# Recognition of a PemK-like toxin by a helical minibinder

The surface covered by this binder spans helices, strands and loops of a PemK-like, MazF-like toxin from a type II toxin-antitoxin system of Halobacteria. The helices offer aliphatic side chains and an arginine, the strands mix valines with polar residues, and the loops add prolines, aromatic rings and charges of both signs.

The target sequence is: MKYERGDVVEAGDPFDESKPSRPFAIVNTAAHPFDGEQYVAVTLTTRTWYDETIPITDDDFLDGGLPKESYLVPWGVVSLSHDDILDWFGRVESEPLNDAVDRLVGYLRD

The starting minibinder, 87 residues long, is: HRPLTRAEQDESLGTYFAMIQTPLIKGALKDPEAFEEAIRESERLVDELAKTAGGAADPLRGTVARVRAGGEPARRELKAADEEWSQ

The predicted pose of the binder on its target:
Amino acid sequence: MKYERGDVVEAGDPFDESKPSRPFAIVNTAAHPFDGEQYVAVTLTTRTWYDETIPITDDDFLDGGLPKESYLVPWGVVSLSHDDILDWFGRVESEPLNDAVDRLVGYLRD
Amino acid sequence: HRPLTRAEQDESLGTYFAMIQTPLIKGALKDPEAFEEAIRESERLVDELAKTAGGAADPLRGTVARVRAGGEPARRELKAADEEWSQ
């Protein structure tokens, strides 16, 4: 099974195997050099006090959903292996993902 | 072969950033030796990106250079990023 851009998944912590799993939104396309084996994902938070996060509401889900209002964290980008992914929560429309990626790229470009 | 579009450059930049940042944070959390190894691997990845994407690698090269130069302050910043995720 291959995950695609827009899939919201539960995955193990990419930094520390001993920490709890958490939600991530997959943002890579099929152009990823290791698509289907590795993914680029943006973490989600329920915290409301960060500037620059992007809200995901129930209306943004094409399928499934999350139990609480959640926010994409554009600076919270990680590389996940396929084996890190434990479960699937749903699929979101492209617009909030595009916004998150644009913000991330803005942070990276001079 | 053809030049990358701006969108393809942006995607490649984001992808390699994720491939670099993830092991940097993992190494920073583990120990100074693991952190140094993650820096070396990140430098190697930037060089690989530069071979295929040329100047698109420059922002990431600068980021990795700042991490190497920053020593313990840079390590602390990377550890703090993980603490936000652990909440």

All structures and binding effects described here come from computation, and none has been measured. Each variant is made from the template, meaning the best design so far, and is compared with it. The first template is the starting design, which cannot be placed on the target with confidence.

## 1. Q21W

Q21W, in helix 1 of the binder, underperforms the template in silico. A flexible amide that can donate and accept hydrogen bonds gives way to a bulky, mostly nonpolar indole. Neither design has a reliable position on the target, so contacts cannot explain the decline. The template keeps Q21.

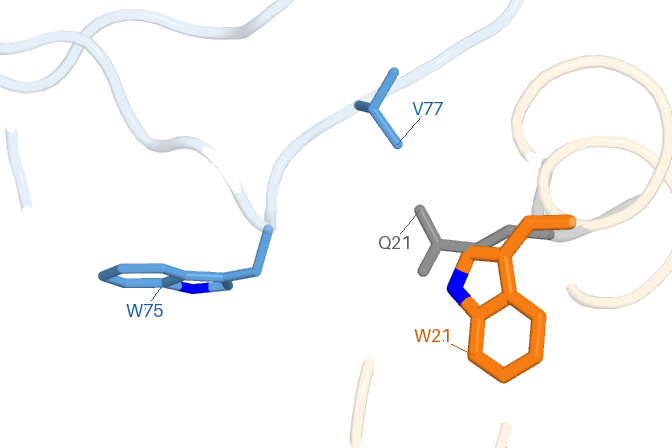
Q21W is shown near target W75 and V77, with the old side chain in gray, the new one in orange and the target's residues in blue. These views use one predicted model apiece and draw its polar contacts as dashes; the discussion ignores those that don't recur across predictions.

## 2. L13P

With L13P in helix 1, the variant underperforms in silico. The binding geometry is uncertain both before and after the mutation. Proline lacks the backbone NH that a helical hydrogen bond requires, so distortion of the helix is a reasonable inference from chemistry alone. The mutation is dropped.

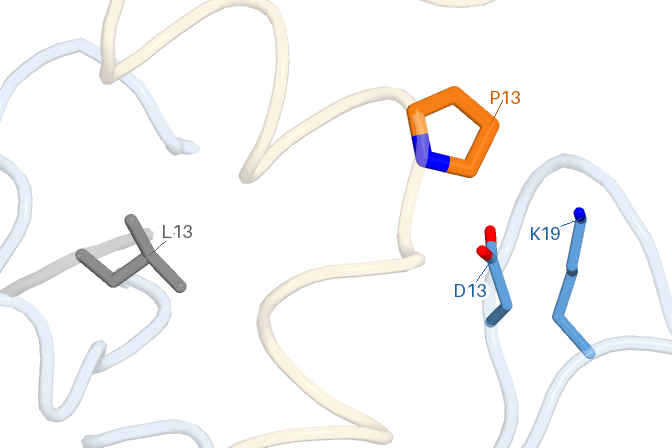
L13P is shown with target D13 and K19, the old binder being laid onto the new pose.

## 3. Q21K

The Q21K variant underperforms the starting design in silico. Lysine keeps this helix 1 position polar, but adds a positive charge and gives up the ability to accept a hydrogen bond. Without a trustworthy model of either complex, the effect cannot be traced to a target residue. The starting design remains the template.

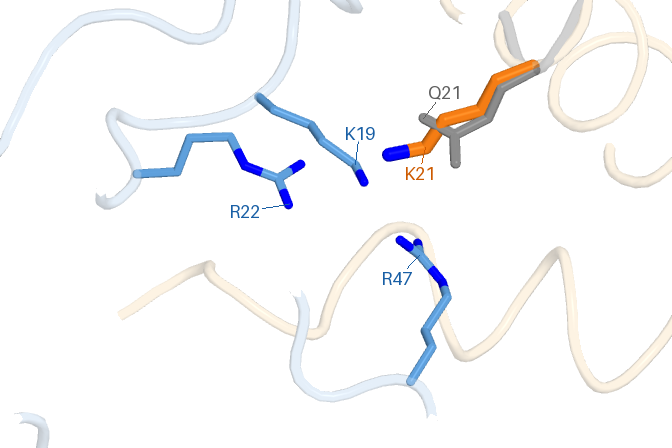
Q21K appears with target K19, R22 and R47, with the old binder superimposed on the new pose.

## 4. T63I

T63I, in helix 3, outperforms the template in silico. The binder now takes up a defined position, in which I63 just grazes target L108. So light a contact hardly explains the gain. Exchanging a hydroxyl for more hydrocarbon may suit the neighborhood of that leucine, or it may improve the binder's own packing. T63I is carried forward.

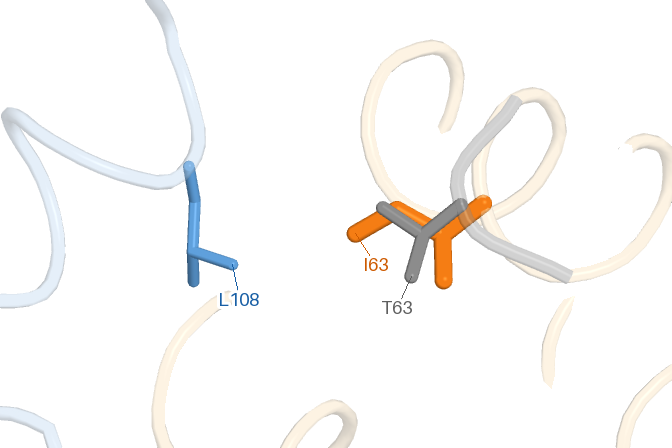
T63I is shown beside target L108.

## 5. D82G

D82G, in helix 4, outperforms the template in silico by a wide margin. The aspartate has mixed electrostatic surroundings: it forms a salt bridge with target K19 but lies close to the like charge of target D13. Glycine removes both interactions and makes only glancing contact with target F15.

Elsewhere, binder M19 comes to rest against target H32, and binder W85 against target P14. Binder A18 loses its contact with target V78, and the W85 backbone loses a hydrogen bond to target R22. The repulsion plausibly costs more than the salt bridge returns, although the freed space and added flexibility could also matter. D82G joins the template.

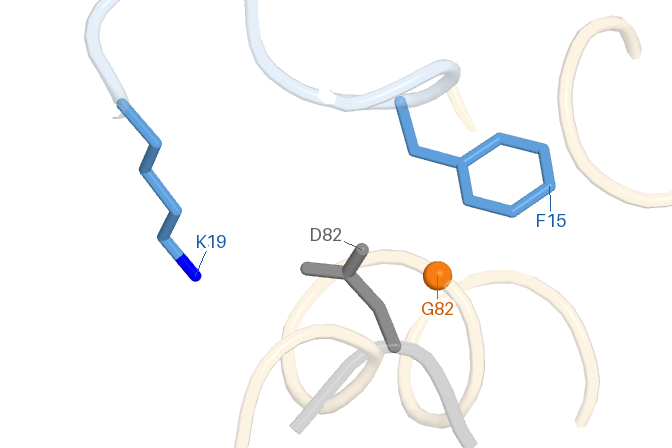
D82G is shown with target F15 and K19.

## 6. W85L

The helix 4 mutation W85L yields a variant that outperforms the template in silico. Tryptophan spreads across target P14, F15, G76, V77 and V78. Leucine retains the F15 contact, and its backbone regains the hydrogen bond to target R22.

Binder K26 also meets target P14, and binder S86 now bonds to target K19 through its backbone instead of its side chain. Binder L13 parts from target L108, and the backbone of binder Q87 releases target R47. The smaller residue may let the end of the binder seat its main chain better, which would outweigh the lost side-chain coverage. W85L is retained.

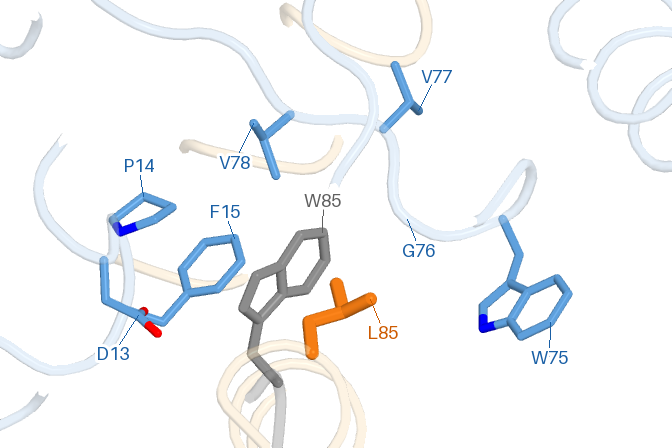
W85L is shown among target D13, P14, F15, W75, G76, V77 and V78.

## 7. Q9W/Q87W

Q9W/Q87W severely underperforms in silico. In the template, Q9 of helix 1 hydrogen-bonds to target R109, and Q87 in the terminal loop does the same with target R47. With both replaced, the binder no longer has a dependable placement.

A glutamine carbonyl readily accepts a hydrogen bond from arginine, whereas the much larger indole has no equivalent acceptor. Lost bonds and crowding are both possible causes, and the effects of the two mutations cannot be separated. Both glutamines stay.

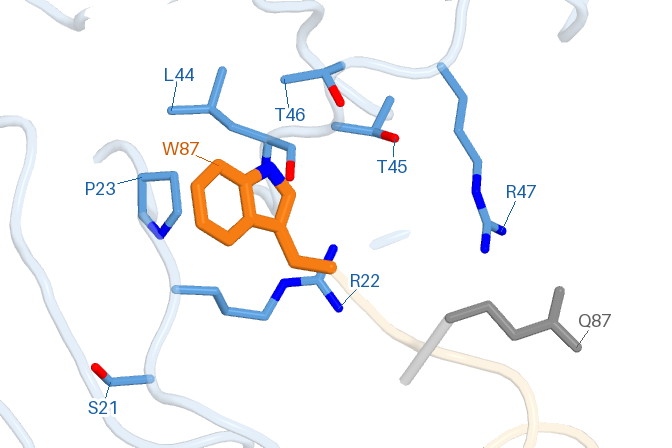
Q87W is shown with target S21, R22, P23, L44, T45, T46 and R47, the variant being laid onto the earlier design's pose.

## 8. T15I

Introducing T15I into helix 1 makes the design underperform in silico. Threonine and isoleucine both lie against target H32 and V40, and binder L85 even adds a contact with target G76. These contacts do not account for the decline. A site shared with a histidine may simply suit the smaller, partly polar threonine, which the template keeps.

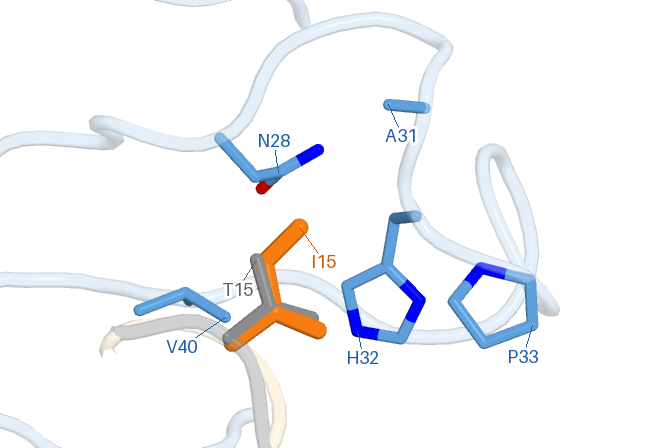
T15I is shown with target N28, A31, H32, P33 and V40.

## 9. Y16F

Y16F underperforms the template in silico. The tyrosine, in helix 1, rests against target P33, a common pairing of an aromatic ring with proline, while phenylalanine only brushes it. Binder M19 also separates from target H32 and P33, and binder T22 stops packing against target S79.

New contacts form between binder L13, A18 and L85 and target L108, V78 and G76, respectively, but they apparently do not compensate. Removing the hydroxyl seems to alter how the helix sits against the loop that carries target P33. Y16 stays in the template.

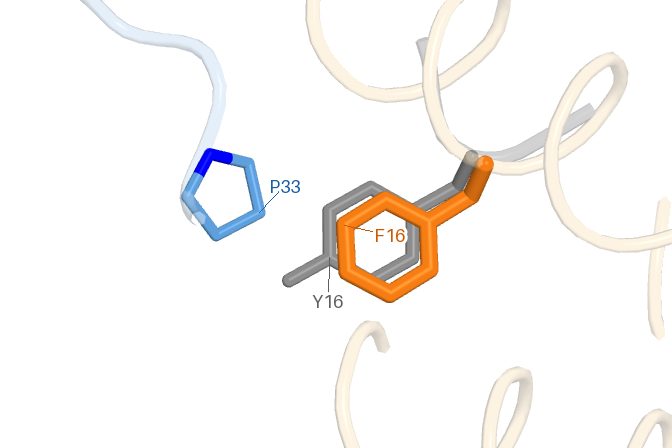
Y16F is shown next to target P33.

## 10. E11Q/L13R

The E11Q/L13R variant, with both mutations in helix 1, underperforms heavily in silico. In the template, E11 lies against target T29 and hydrogen-bonds to its side chain and backbone, while binder L13 leans on target R109. The variant cannot be positioned with confidence.

A neutral amide is generally a weaker acceptor than a carboxylate, and an arginine at binder position 13 would bring positive charge close to target R109. Either could be responsible, since neither is tested alone. The template is unchanged.

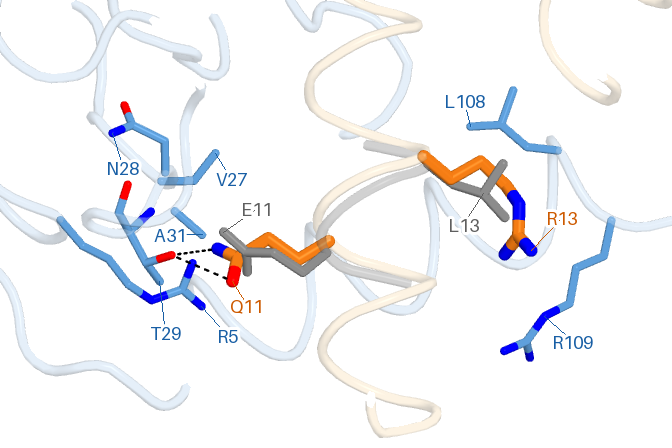
E11Q/L13R is shown with target R5, V27, N28, T29, A31, L108 and R109.

## 11. G14V/P59I

Together, G14V/P59I outperform the template in silico. G14, in helix 1, scarcely reaches target V40 and L104, whereas valine fits against L104. In helix 3, P59 only skims target L108, whereas isoleucine engages both L108 and R109. Binder L13 regains target L108, and binder A18 gains target V77 and V78.

Both mutations appear to fill space over a largely aliphatic patch, and replacing glycine and proline may also steady the helices. The gain belongs to the pair, and both are carried forward.

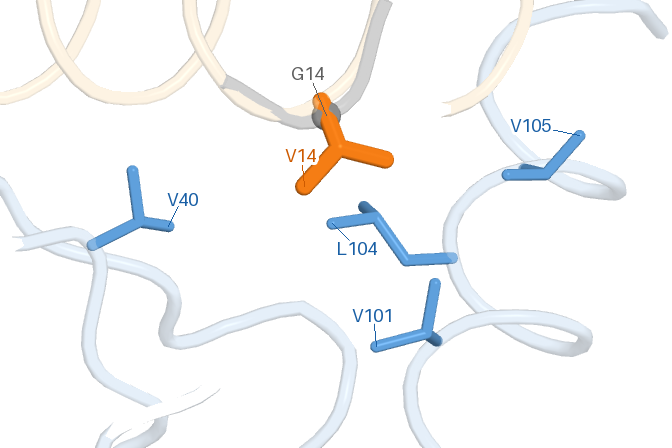
G14V is shown with target V40, V101, L104 and V105.

## 12. L13A

L13A performs about as well as the template in silico. Shortening this helix 1 side chain reduces its packing against target L108 to a faint touch, while the backbone of binder S86 gains a hydrogen bond to target R22. The leucine seems dispensable here, perhaps because binder F17 and I59 also cover target L108 and alanine suits a helix. With no clear gain, the template keeps L13.

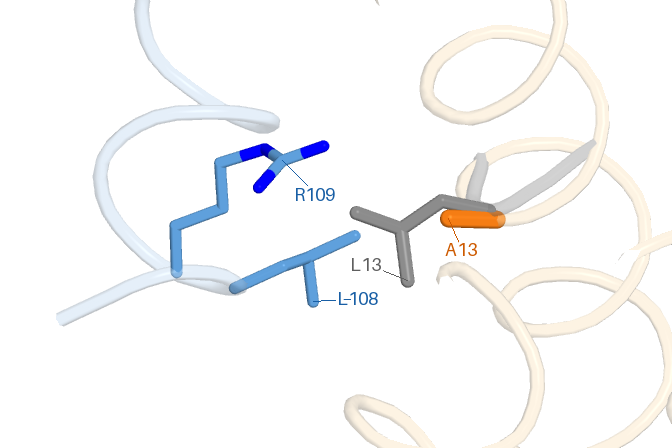
L13A is shown near target L108 and R109.

## 13. A18F

A18F, in helix 1, underperforms in silico by a large margin. The alanine nestles among target strand residues V40, V77, V78 and S79. Phenylalanine keeps V40 and V77 and reaches target L104, but loses V78 and S79. The hydrogen bond from binder Q21 to the backbone of target V77 also disappears.

The likely reading is that this site has room for little more than a methyl group, so that a ring pushes the helix off the strand. A18 is kept.

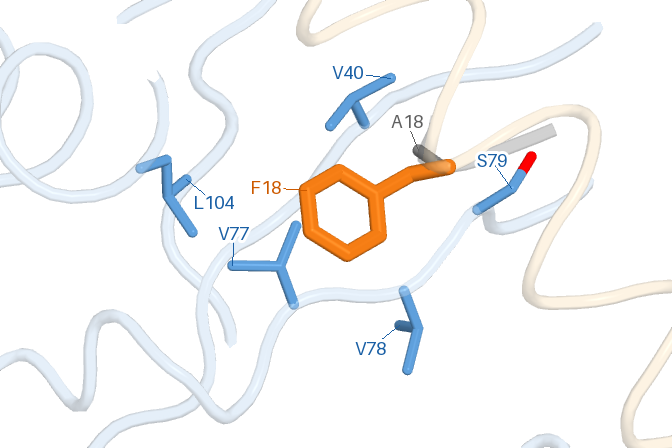
A18F is shown with target V40, V77, V78, S79 and L104.

## 14. Q21R

In silico, Q21R is roughly level with the template. Arginine preserves the hydrogen bond from helix 1 to the backbone of target V77 and also bonds to the backbone of target W75. Meanwhile, binder A18 loses its packing with target V77 and V78, which may cancel the benefit.

Glutamine and arginine both end in planar hydrogen-bond donors on flexible chains, which could set them apart from tryptophan and lysine, although those mutations belong to a different template. Q21 remains.

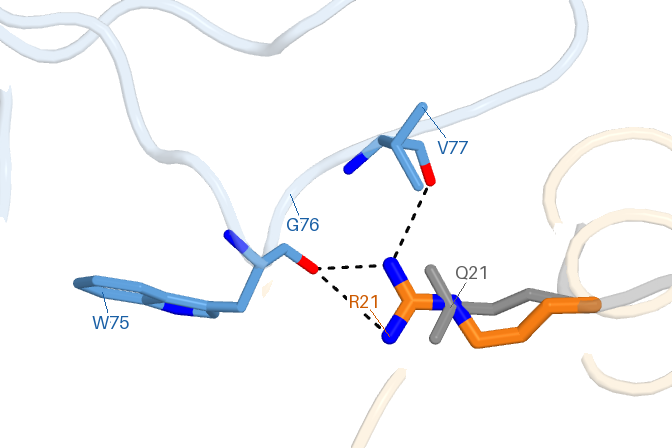
Q21R is shown alongside target W75, G76 and V77.

## 15. K26R/L29V

K26R/L29V leaves performance in silico essentially unchanged. Both positions lie in helix 1. Binder K26 rests against target P14 and F15, and arginine keeps the F15 contact while hydrogen-bonding to the P14 backbone. Binder L29 also covers target F15, but valine makes only light contact with it and with target D16.

Further away, binder Y16 loses target P33, and the backbone of binder S86 switches from target K19 to R22. The gains and losses may offset each other, and neither mutation is adopted.

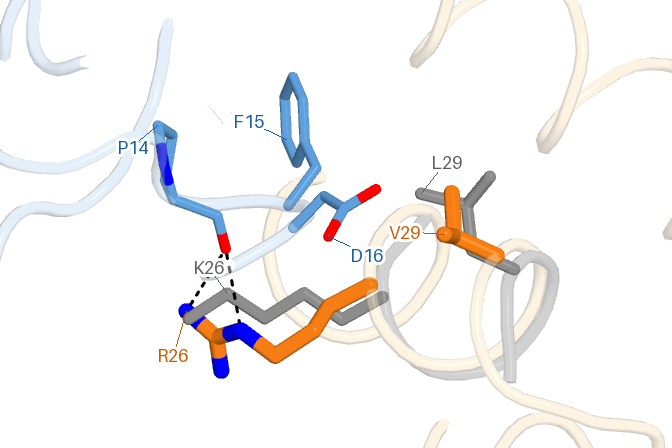
K26R/L29V is shown with target P14, F15 and D16.

## 16. L29K

The L29K variant is about on a par with the template in silico. Like leucine, lysine at this helix 1 position lies against target F15, presumably through its methylene chain. The backbone of binder S86 gains a bond to target R22, and binder A18 loses contact with target V78. The position appears tolerant, and the template keeps L29.

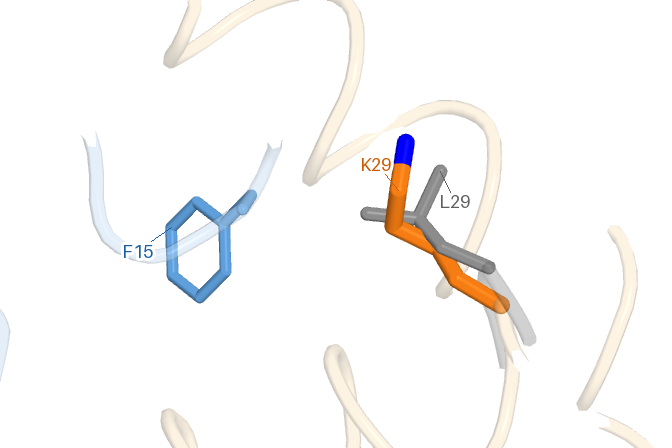
L29K is shown beside target F15.

## The best design and what the target favors

The best design carries G14V/P59I/T63I/D82G/W85L. It far outperforms the starting design in silico, and its interface is predicted with confidence.

Its sequence is: HRPLTRAEQDESLVTYFAMIQTPLIKGALKDPEAFEEAIRESERLVDELAKTAGGAADILRGIVARVRAGGEPARRELKAAGEELSQ

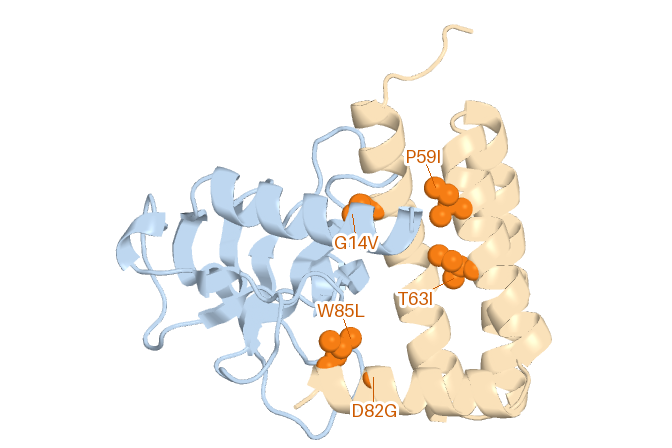
The whole final complex is shown with the target in pale blue, the binder in pale orange and the side chains that differ from the start as orange spheres.

The predictions favor an interface carried mainly by binder helix 1, with nonpolar side chains matched to the available space. Binder V14 and F17 cover target L104, while a small residue, A18, fits against the strand surface at target V40 and V77 to S79. From helix 3, I59 extends the coverage to target L108 and R109, with isoleucine also favored at binder position 63. Target F15 anchors another cluster, made of binder T22, I25, K26, L29 and L85.

Around these patches, the predictions favor complementary polar groups. Binder D10 pairs with target R109, binder E11 with target T29, and binder Q21 and T22 with the target backbone at V77 and S79. In helix 4, E84 bonds to target Y50, and the main chain of L85 and S86 to target R22 and K19. There, glycine is preferred to aspartate at binder position 82, and leucine to tryptophan at 85.

Binder position 13 tolerates alanine, 21 arginine and 29 lysine. The predictions disfavor a large ring at 18, proline at 13, isoleucine at 15, loss of the hydroxyl at 16 and, in the starting design, tryptophan or lysine at 21. They also weigh strongly against Q9W/Q87W and E11Q/L13R, pairs that each replace hydrogen-bonding partners of the target.